A phenylalanine on a loop, flanked in the fold by strands rich in isoleucine and valine, marked one end of the site on the target, a small ribosomal subunit protein uS7 domain-containing protein from Cryptophyceae. The binder was a helical minibinder of 65 residues. All structures and binding effects reported here were predicted by computation, and none was measured.

Target sequence: MSVNIKKKLLISAYLKLFLKQGKQGKTEKLLKLSFSNLKKIKQMNPLLLFLDFIKKARPFCEVKSLRIRGSIQKIPVIIKQNRQKSLVLRWLLTNTVSRNEKTIVESLSKELIETVALQSRTIKVCDEMHKSAELNKIFIQFKN

Starting binder: MDPDMDFADLVVEAFNGNREAYEEMVRRYREVIEELENGGYLGSAEFVKRLMQAHIDAAEKALAQ

The predicted pose of the binder on its target:
Amino acid sequence: MSVNIKKKLLISAYLKLFLKQGKQGKTEKLLKLSFSNLKKIKQMNPLLLFLDFIKKARPFCEVKSLRIRGSIQKIPVIIKQNRQKSLVLRWLLTNTVSRNEKTIVESLSKELIETVALQSRTIKVCDEMHKSAELNKIFIQFKN
Amino acid sequence: MDPDMDFADLVVEAFNGNREAYEEMVRRYREVIEELENGGYLGSAEFVKRLMQAHIDAAEKALAQ
């Protein structure tokens, strides 16, 4: 089992507890430790920082491959808020795990801080998705 | 019209000439645009308006067939 897989599982547990299942005392303690670094560095409430991260990095659309009249075309579509939140959290997990800080807590803290400052890999991924949607909006064609 | 129909499925049906799906697609676009404007996301609202117009144009072409 690779170290990256273990890091991903740990980060996923933190985020799920924070957003969906925050009732386990041990997991809540780990989440508080994870955000205490943010509090020291930025003097910010971790919940407010996390909400600001979501606001800034959530995508409003994605590109899907859809079959239209016998051909598969890449079509930009708007997406529901739940999907928006799922995508941004997935990107946060992926980009945090790929960072080179000494601990997962530092990696998560830096990714969040940089995202709020519009300078993170997570923001870049969101911008690239919207750029892809813009490029694909003009290629819709129907075969006669 | 099924209010729970997935948006991607609406787009496919609208592009196949289904007028009911076309009308629902436009309604959902307008709801998103209004939400973005009310929340102060004016750049994103303009982006979604451009997507909506491209999809309207494609769907109206299909409906004219």

In the starting model, that phenylalanine, target Phe60, met binder Leu36, Tyr41 and Ser44. The binder's first helix lay along target Leu66, Ile68, Ile75, Val77 and Ile78. Its third helix ran from target His130 and Glu134, past Pro76, to the C-terminal loop bearing Ile140 and Phe142. Each variant was made from, and compared with, the best design so far.

Once F15H/A58Q was introduced, the predicted interaction weakened, and the starting design was kept. Binder Phe15 had rested against target Ile68, Ile75, Ile140 and Phe142. Histidine kept only Ile68 of these, adding Ile138 and a backbone hydrogen bond to Arg69. Binder Gln58 traded target Ile140 for Ile138, Phe139 and Phe142. A smaller, polar ring at position 15 may have suited this hydrophobic patch poorly.

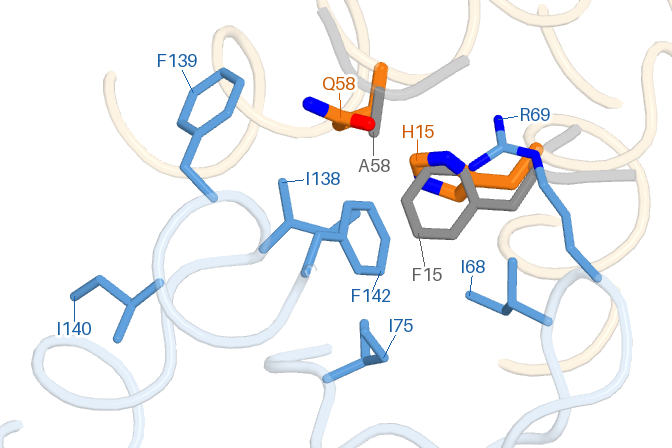
F15H/A58Q, with old side chains in gray, new ones in orange and target residues, including Ile68, Ile75, Ile140 and Phe142, in blue. The close-ups each come from a single predicted structure, whose polar contacts are dashed; some don't hold up in repeat predictions, and the text doesn't count them.

The computed verdict on A58Q/A62I was a probable gain in affinity, and both mutations were carried forward. Binder Gln58 reached target Ile138 and Phe139 and hydrogen-bonded to the Phe139 backbone, which alanine's side chain cannot do. Binder Ile62 gave up alanine's contact with target Phe142 and only grazed Arg69. The new bond was a plausible contributor, although binder His55 lost its own to the target Pro76 backbone. Since A58Q also appeared in the preceding variant, that loss more likely reflected F15H.

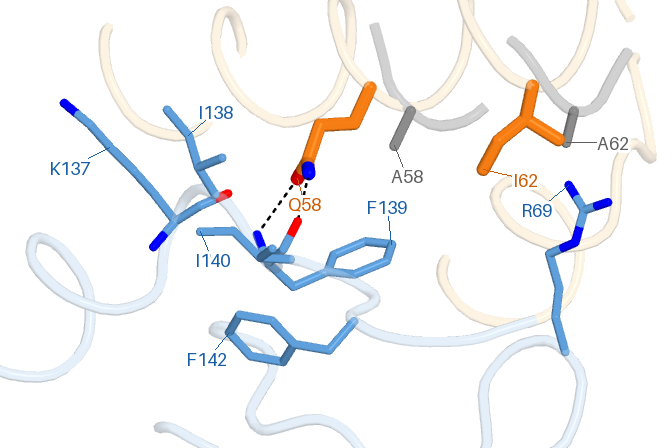
A58Q/A62I beside target Arg69, Ile138, Phe139, Ile140 and Phe142.

The affinity predicted for G43R/I62V trailed that of the best design so far. Binder position 43 had no stable target contact as glycine or arginine, and valine, like isoleucine, only brushed target Arg69. These contacts did not explain the loss, but binder Gln58 also lost target Ile138 and its hydrogen bond to Phe139, suggesting an indirect effect.

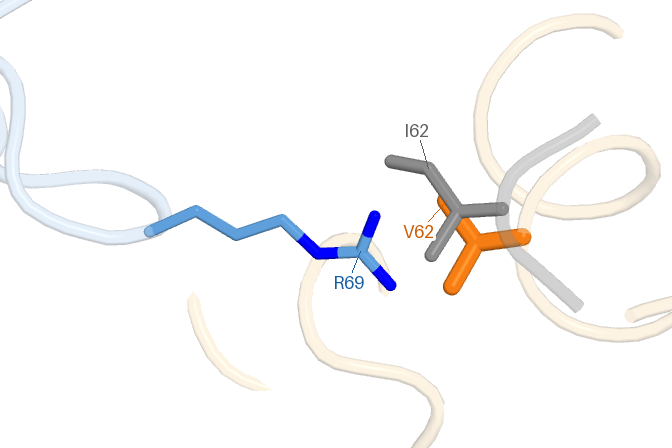
I62V near target Arg69.

With L42P/H55Y in place, the modelled interaction weakened sharply. Binder Tyr55 kept histidine's contact with target Pro76, hydrogen-bonded to its backbone and added Ile75 and Ile140. Binder position 42 had no lasting target contact before or after. Proline may have distorted that loop, or the larger ring may have disturbed the fit, since binder Val12, Phe15 and Phe47 lost target Ile68, Phe139 and His130, respectively.

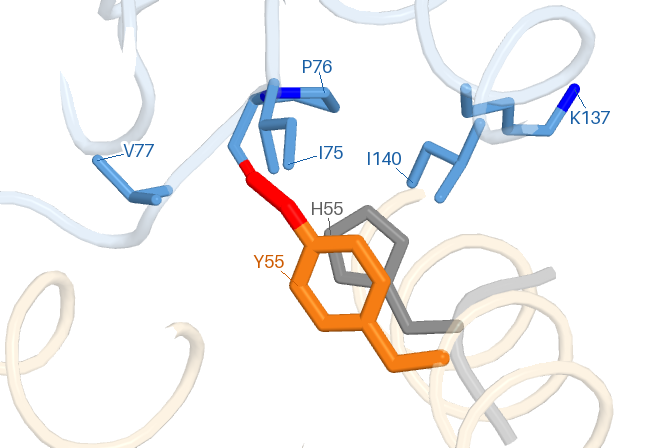
H55Y among target Ile75, Pro76, Val77, Lys137 and Ile140.

For L51I/K61E, the prediction was no real difference in affinity, and the pair was not adopted. Binder Ile51 preserved leucine's contacts with target Pro76 and Lys137 and added Glu134, as befitted an exchange between hydrophobic residues of equal size. Binder Glu61 touched target Phe142, whereas lysine had no regular partner, but brought no evident benefit.

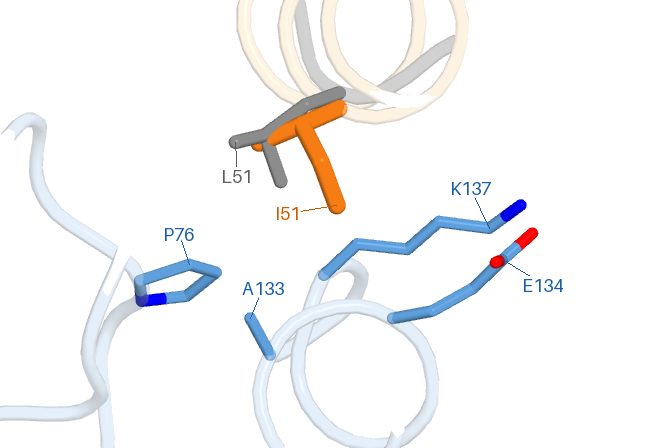
L51I with target Pro76, Ala133, Glu134 and Lys137.

The expected affinity of V11L/V32I roughly equalled that of the best design so far, which was retained. Binder Val11 had skimmed target Ile75 and Val77, and leucine settled against Val77. Binder position 32 contacted target Ile78 as either residue. These hydrophobic strands apparently accommodated slightly larger side chains without rewarding them.

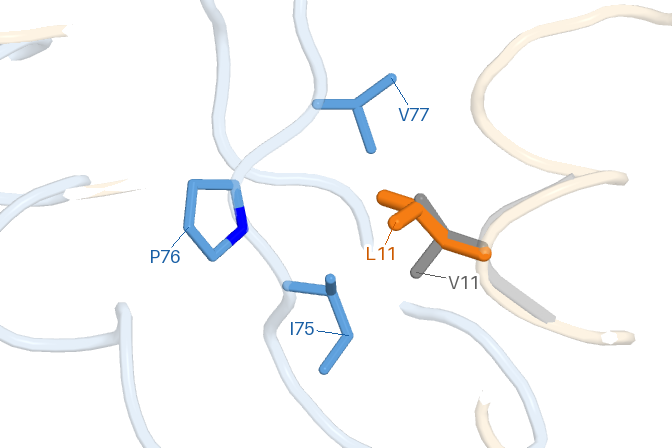
V11L beside target Ile75, Pro76 and Val77.

After F15Y/G43R was introduced, predicted binding weakened greatly. Binder Tyr15 kept target Ile68 but exchanged Phe139 for Ile140, while binder Arg43 again found no stable partner. Binder Phe7 lost target Val77, and binder Gln58 lost Ile138 while gaining Ile140. The added hydroxyl or the loss of a flexible glycine may have unsettled this pose, but the contacts did not account for so large a drop.

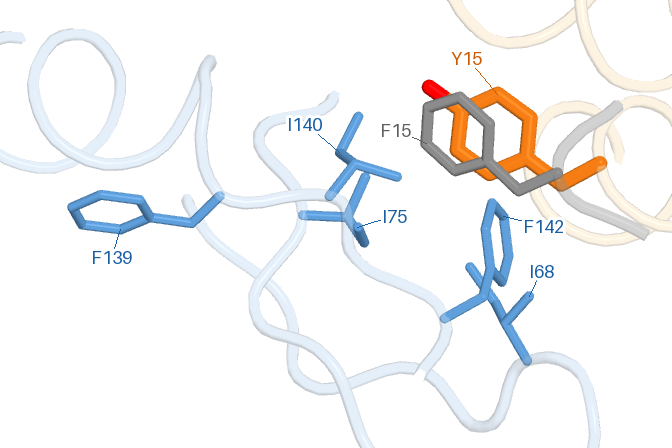
F15Y among target Ile68, Ile75, Phe139, Ile140 and Phe142.

The models indicated a probable loss of affinity for N16D/L51M. Binder Asn16 had hydrogen-bonded to the backbone of target Arg69, whereas aspartate, which lacks the amide donor, made only glancing contact with Ile68 and Arg69. Binder Met51 retained target Pro76 and Lys137 and added Ala133 and Glu134. The missing bond may have contributed, although neither mutation was tested alone.

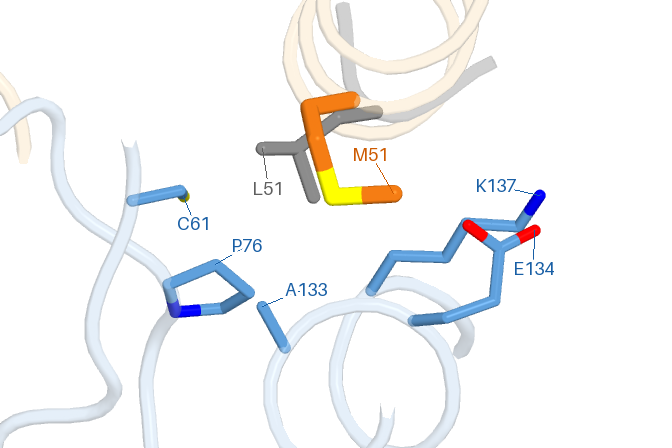
L51M with target Cys61, Pro76, Ala133, Glu134 and Lys137.

The affinity computed for L36K/Y41F fell far below that of the best design so far. Binder Leu36 had lain against target Phe60, but lysine held no consistent contact. Binder position 41 moved from target Lys55 to Phe60, the pose shifted, and binder Val32 lost target Ile78. Placing a charge where a hydrophobic side chain had covered an aromatic ring was a likely cause.

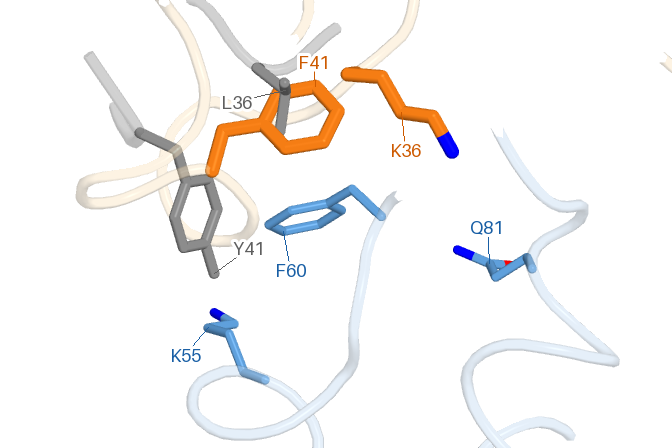
L36K/Y41F near target Lys55, Phe60 and Gln81.

Once N16Y/L36I was introduced, the predicted interaction persisted essentially unaltered, and the variant was set aside. Binder Ile36 maintained contact with target Phe60, consistent with a preference for hydrophobic residues there. Binder Tyr16 leaned on target Arg69 instead of hydrogen-bonding to it. The pose shifted, and the backbone of binder Phe15 gained a bond to Arg69, perhaps in compensation.

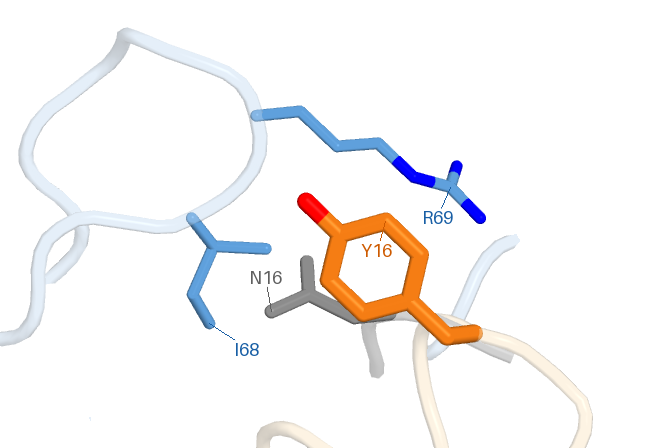
N16Y beside target Ile68 and Arg69.

The forecast for A54E/H55I was a large loss of affinity. Binder Ala54 had sat against target Lys137, but glutamate scarcely reached it and formed no salt bridge. Binder Ile55 left target Pro76 for Ile138. A branched aliphatic residue may have replaced the flat histidine ring poorly, although its effect could not be separated from that of the glutamate.

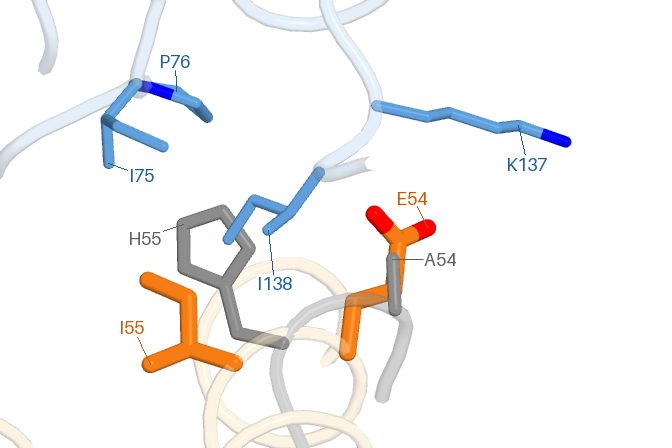
A54E/H55I with target Ile75, Pro76, Lys137 and Ile138.

The predicted affinity of G40P/F47T exceeded that of the best design so far, and both mutations were carried forward. Binder Pro40 met target Lys55, where glycine had no stable contact. Binder Thr47 kept target His130 and exchanged Cys61 for Glu134. The pose shifted, giving binder Asp6 a salt bridge to target Lys80 and bringing binder Val11 onto Leu66 and Ile75, which binder Val12 did not contact. A stiffer loop and a smaller, polar residue facing the target helix may together have allowed better seating.

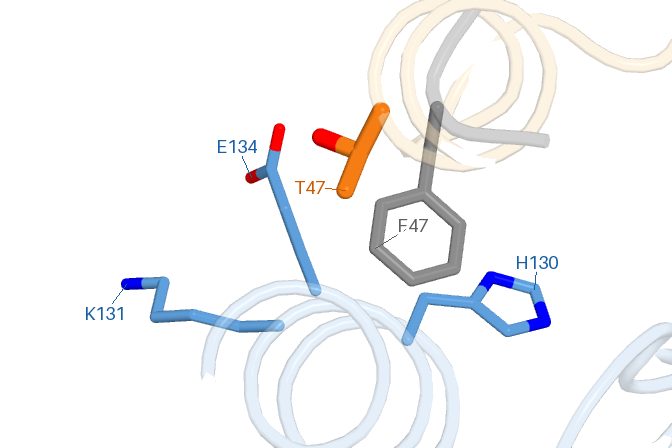
F47T beside target His130, Lys131 and Glu134, with the old binder laid onto the new pose.

With Y22M/L42P added, modelled binding weakened. In the new pose, binder Tyr22 covered target Ile140 and Phe142, and methionine kept only Phe142. Binder Leu42 rested on target Leu118, which proline merely grazed. Nearby, binder Ser44 lost its backbone hydrogen bond to target Asp127, and binder Thr47 lost His130. Both variants containing L42P thus fared worse, suggesting that proline suited this loop position poorly.

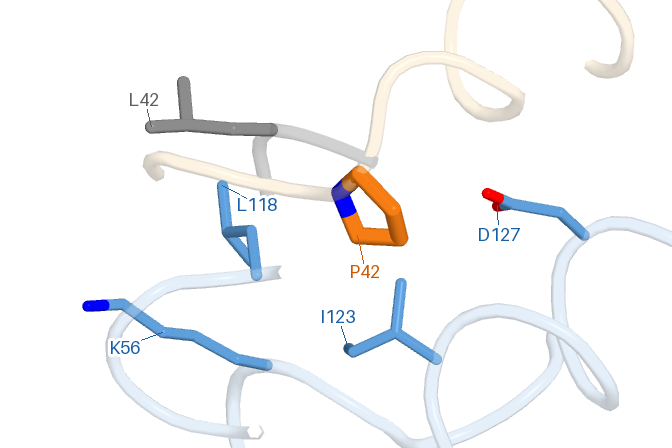
L42P near target Lys56, Leu118, Ile123 and Asp127.

Retested in this background, F15Y/G43R probably made no real difference to computed affinity and was not kept. Binder Arg43 now formed a salt bridge with target Asp127, hydrogen-bonded to the Leu118 backbone and touched Ile123, where glycine had made only faint contacts. Binder Tyr15 kept target Ile68, lost Ile140 and gained a backbone hydrogen bond to Arg69. Binder Asp6, Ser44 and Gln58 lost polar links to the target, possibly offsetting the gains. The pair's earlier penalty therefore appeared to depend on context.

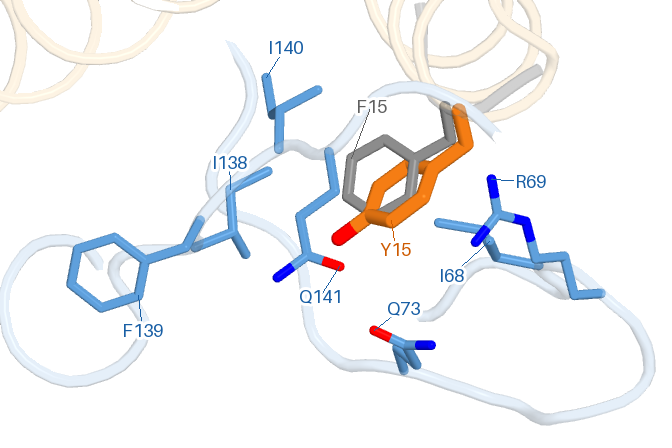
F15Y with target Ile68, Arg69, Ile138, Phe139 and Ile140.

The affinity expected from V11A/L51E lagged far behind that of the best design so far. Binder Val11 had bridged target Leu66 and Ile75, but alanine hardly reached Leu66. Binder Leu51 had spanned target Ala133, Glu134 and Lys137, whereas glutamate contacted only the like-charged Glu134. Binder His55 also lost its hydrogen bond to the target Ile138 backbone. Reduced hydrophobic cover and charge repulsion were both plausible causes.

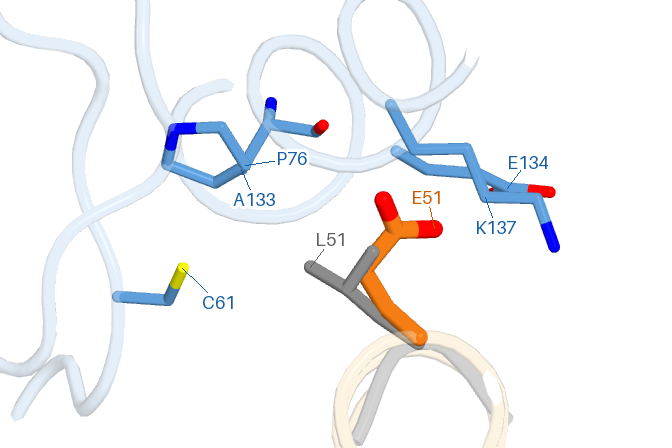
L51E with target Cys61, Pro76, Ala133, Glu134 and Lys137.

Once F15Y/H55Y was introduced, the predicted interaction remained about the same, and the variant was not adopted. Binder Tyr15 kept target Ile68 and Ile140, adding Ile75 and a backbone hydrogen bond to Arg69. Binder Tyr55 preserved histidine's contacts, including the bond to the target Ile138 backbone, and added Phe139. However, binder Gln58 lost its bond to Ile138, and binder Ile62 lost target Ile140. Both tyrosines seemed tolerated in this pose, without net benefit.

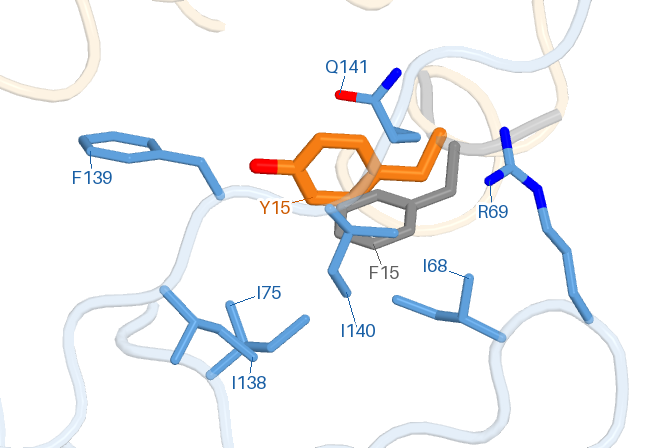
F15Y among target Ile68, Arg69, Ile75, Ile138 and Ile140.

The best design overall carried G40P/F47T/A58Q/A62I. Its predicted binding was far better than that of the starting design, and its interface was modelled with confidence.

Final binder: MDPDMDFADLVVEAFNGNREAYEEMVRRYREVIEELENGPYLGSAETVKRLMQAHIDQAEKILAQ

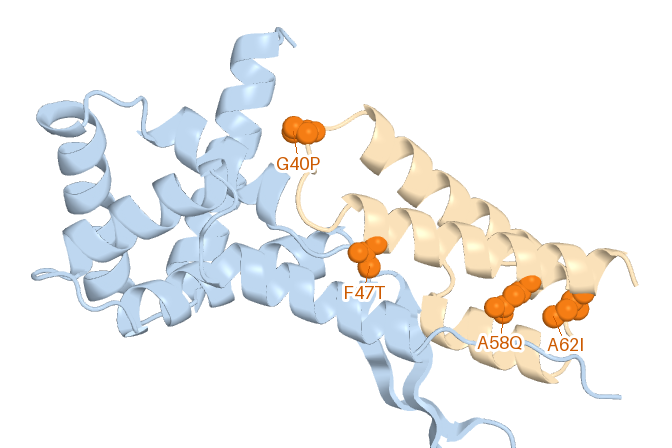
The final complex, with the target in pale blue, the binder in pale orange and side chains that differ from the start as orange spheres.

Overall, the predictions favored hydrophobic cover of the target's strands and exposed rings. Binder Phe7, Ala8, Val11, Tyr29, Val32 and Met52 covered target Leu66, Ile75, Val77 and Ile78, while binder Leu36 and Tyr41 met Phe60. Leucine or isoleucine suited binder positions 36 and 51. Large aromatic residues at binder positions 15 and 22, together with Ile62, suited the patch formed by target Ile68, Ile140 and Phe142.

The favored polar contacts ran from binder His55 and Gln58 to the target Ile138 backbone, and from binder Ser44 to target Asp127 and His130. Salt bridges joined binder Asp6, Glu35 and Arg50 to target Lys80, Arg58 and Glu134, respectively. Binder Pro40 and the small, polar Thr47 were favored as a pair.

Because every mutation was tested with a partner, the cautions remained inferences. The predictions disfavored variants that placed a charge at binder position 36, 51 or 54, aspartate at 16, proline at 42, alanine at 11 or histidine at 15, or that removed the ring at 22 or 55. Additional contacts alone often brought no predicted gain, particularly when existing hydrogen bonds were lost.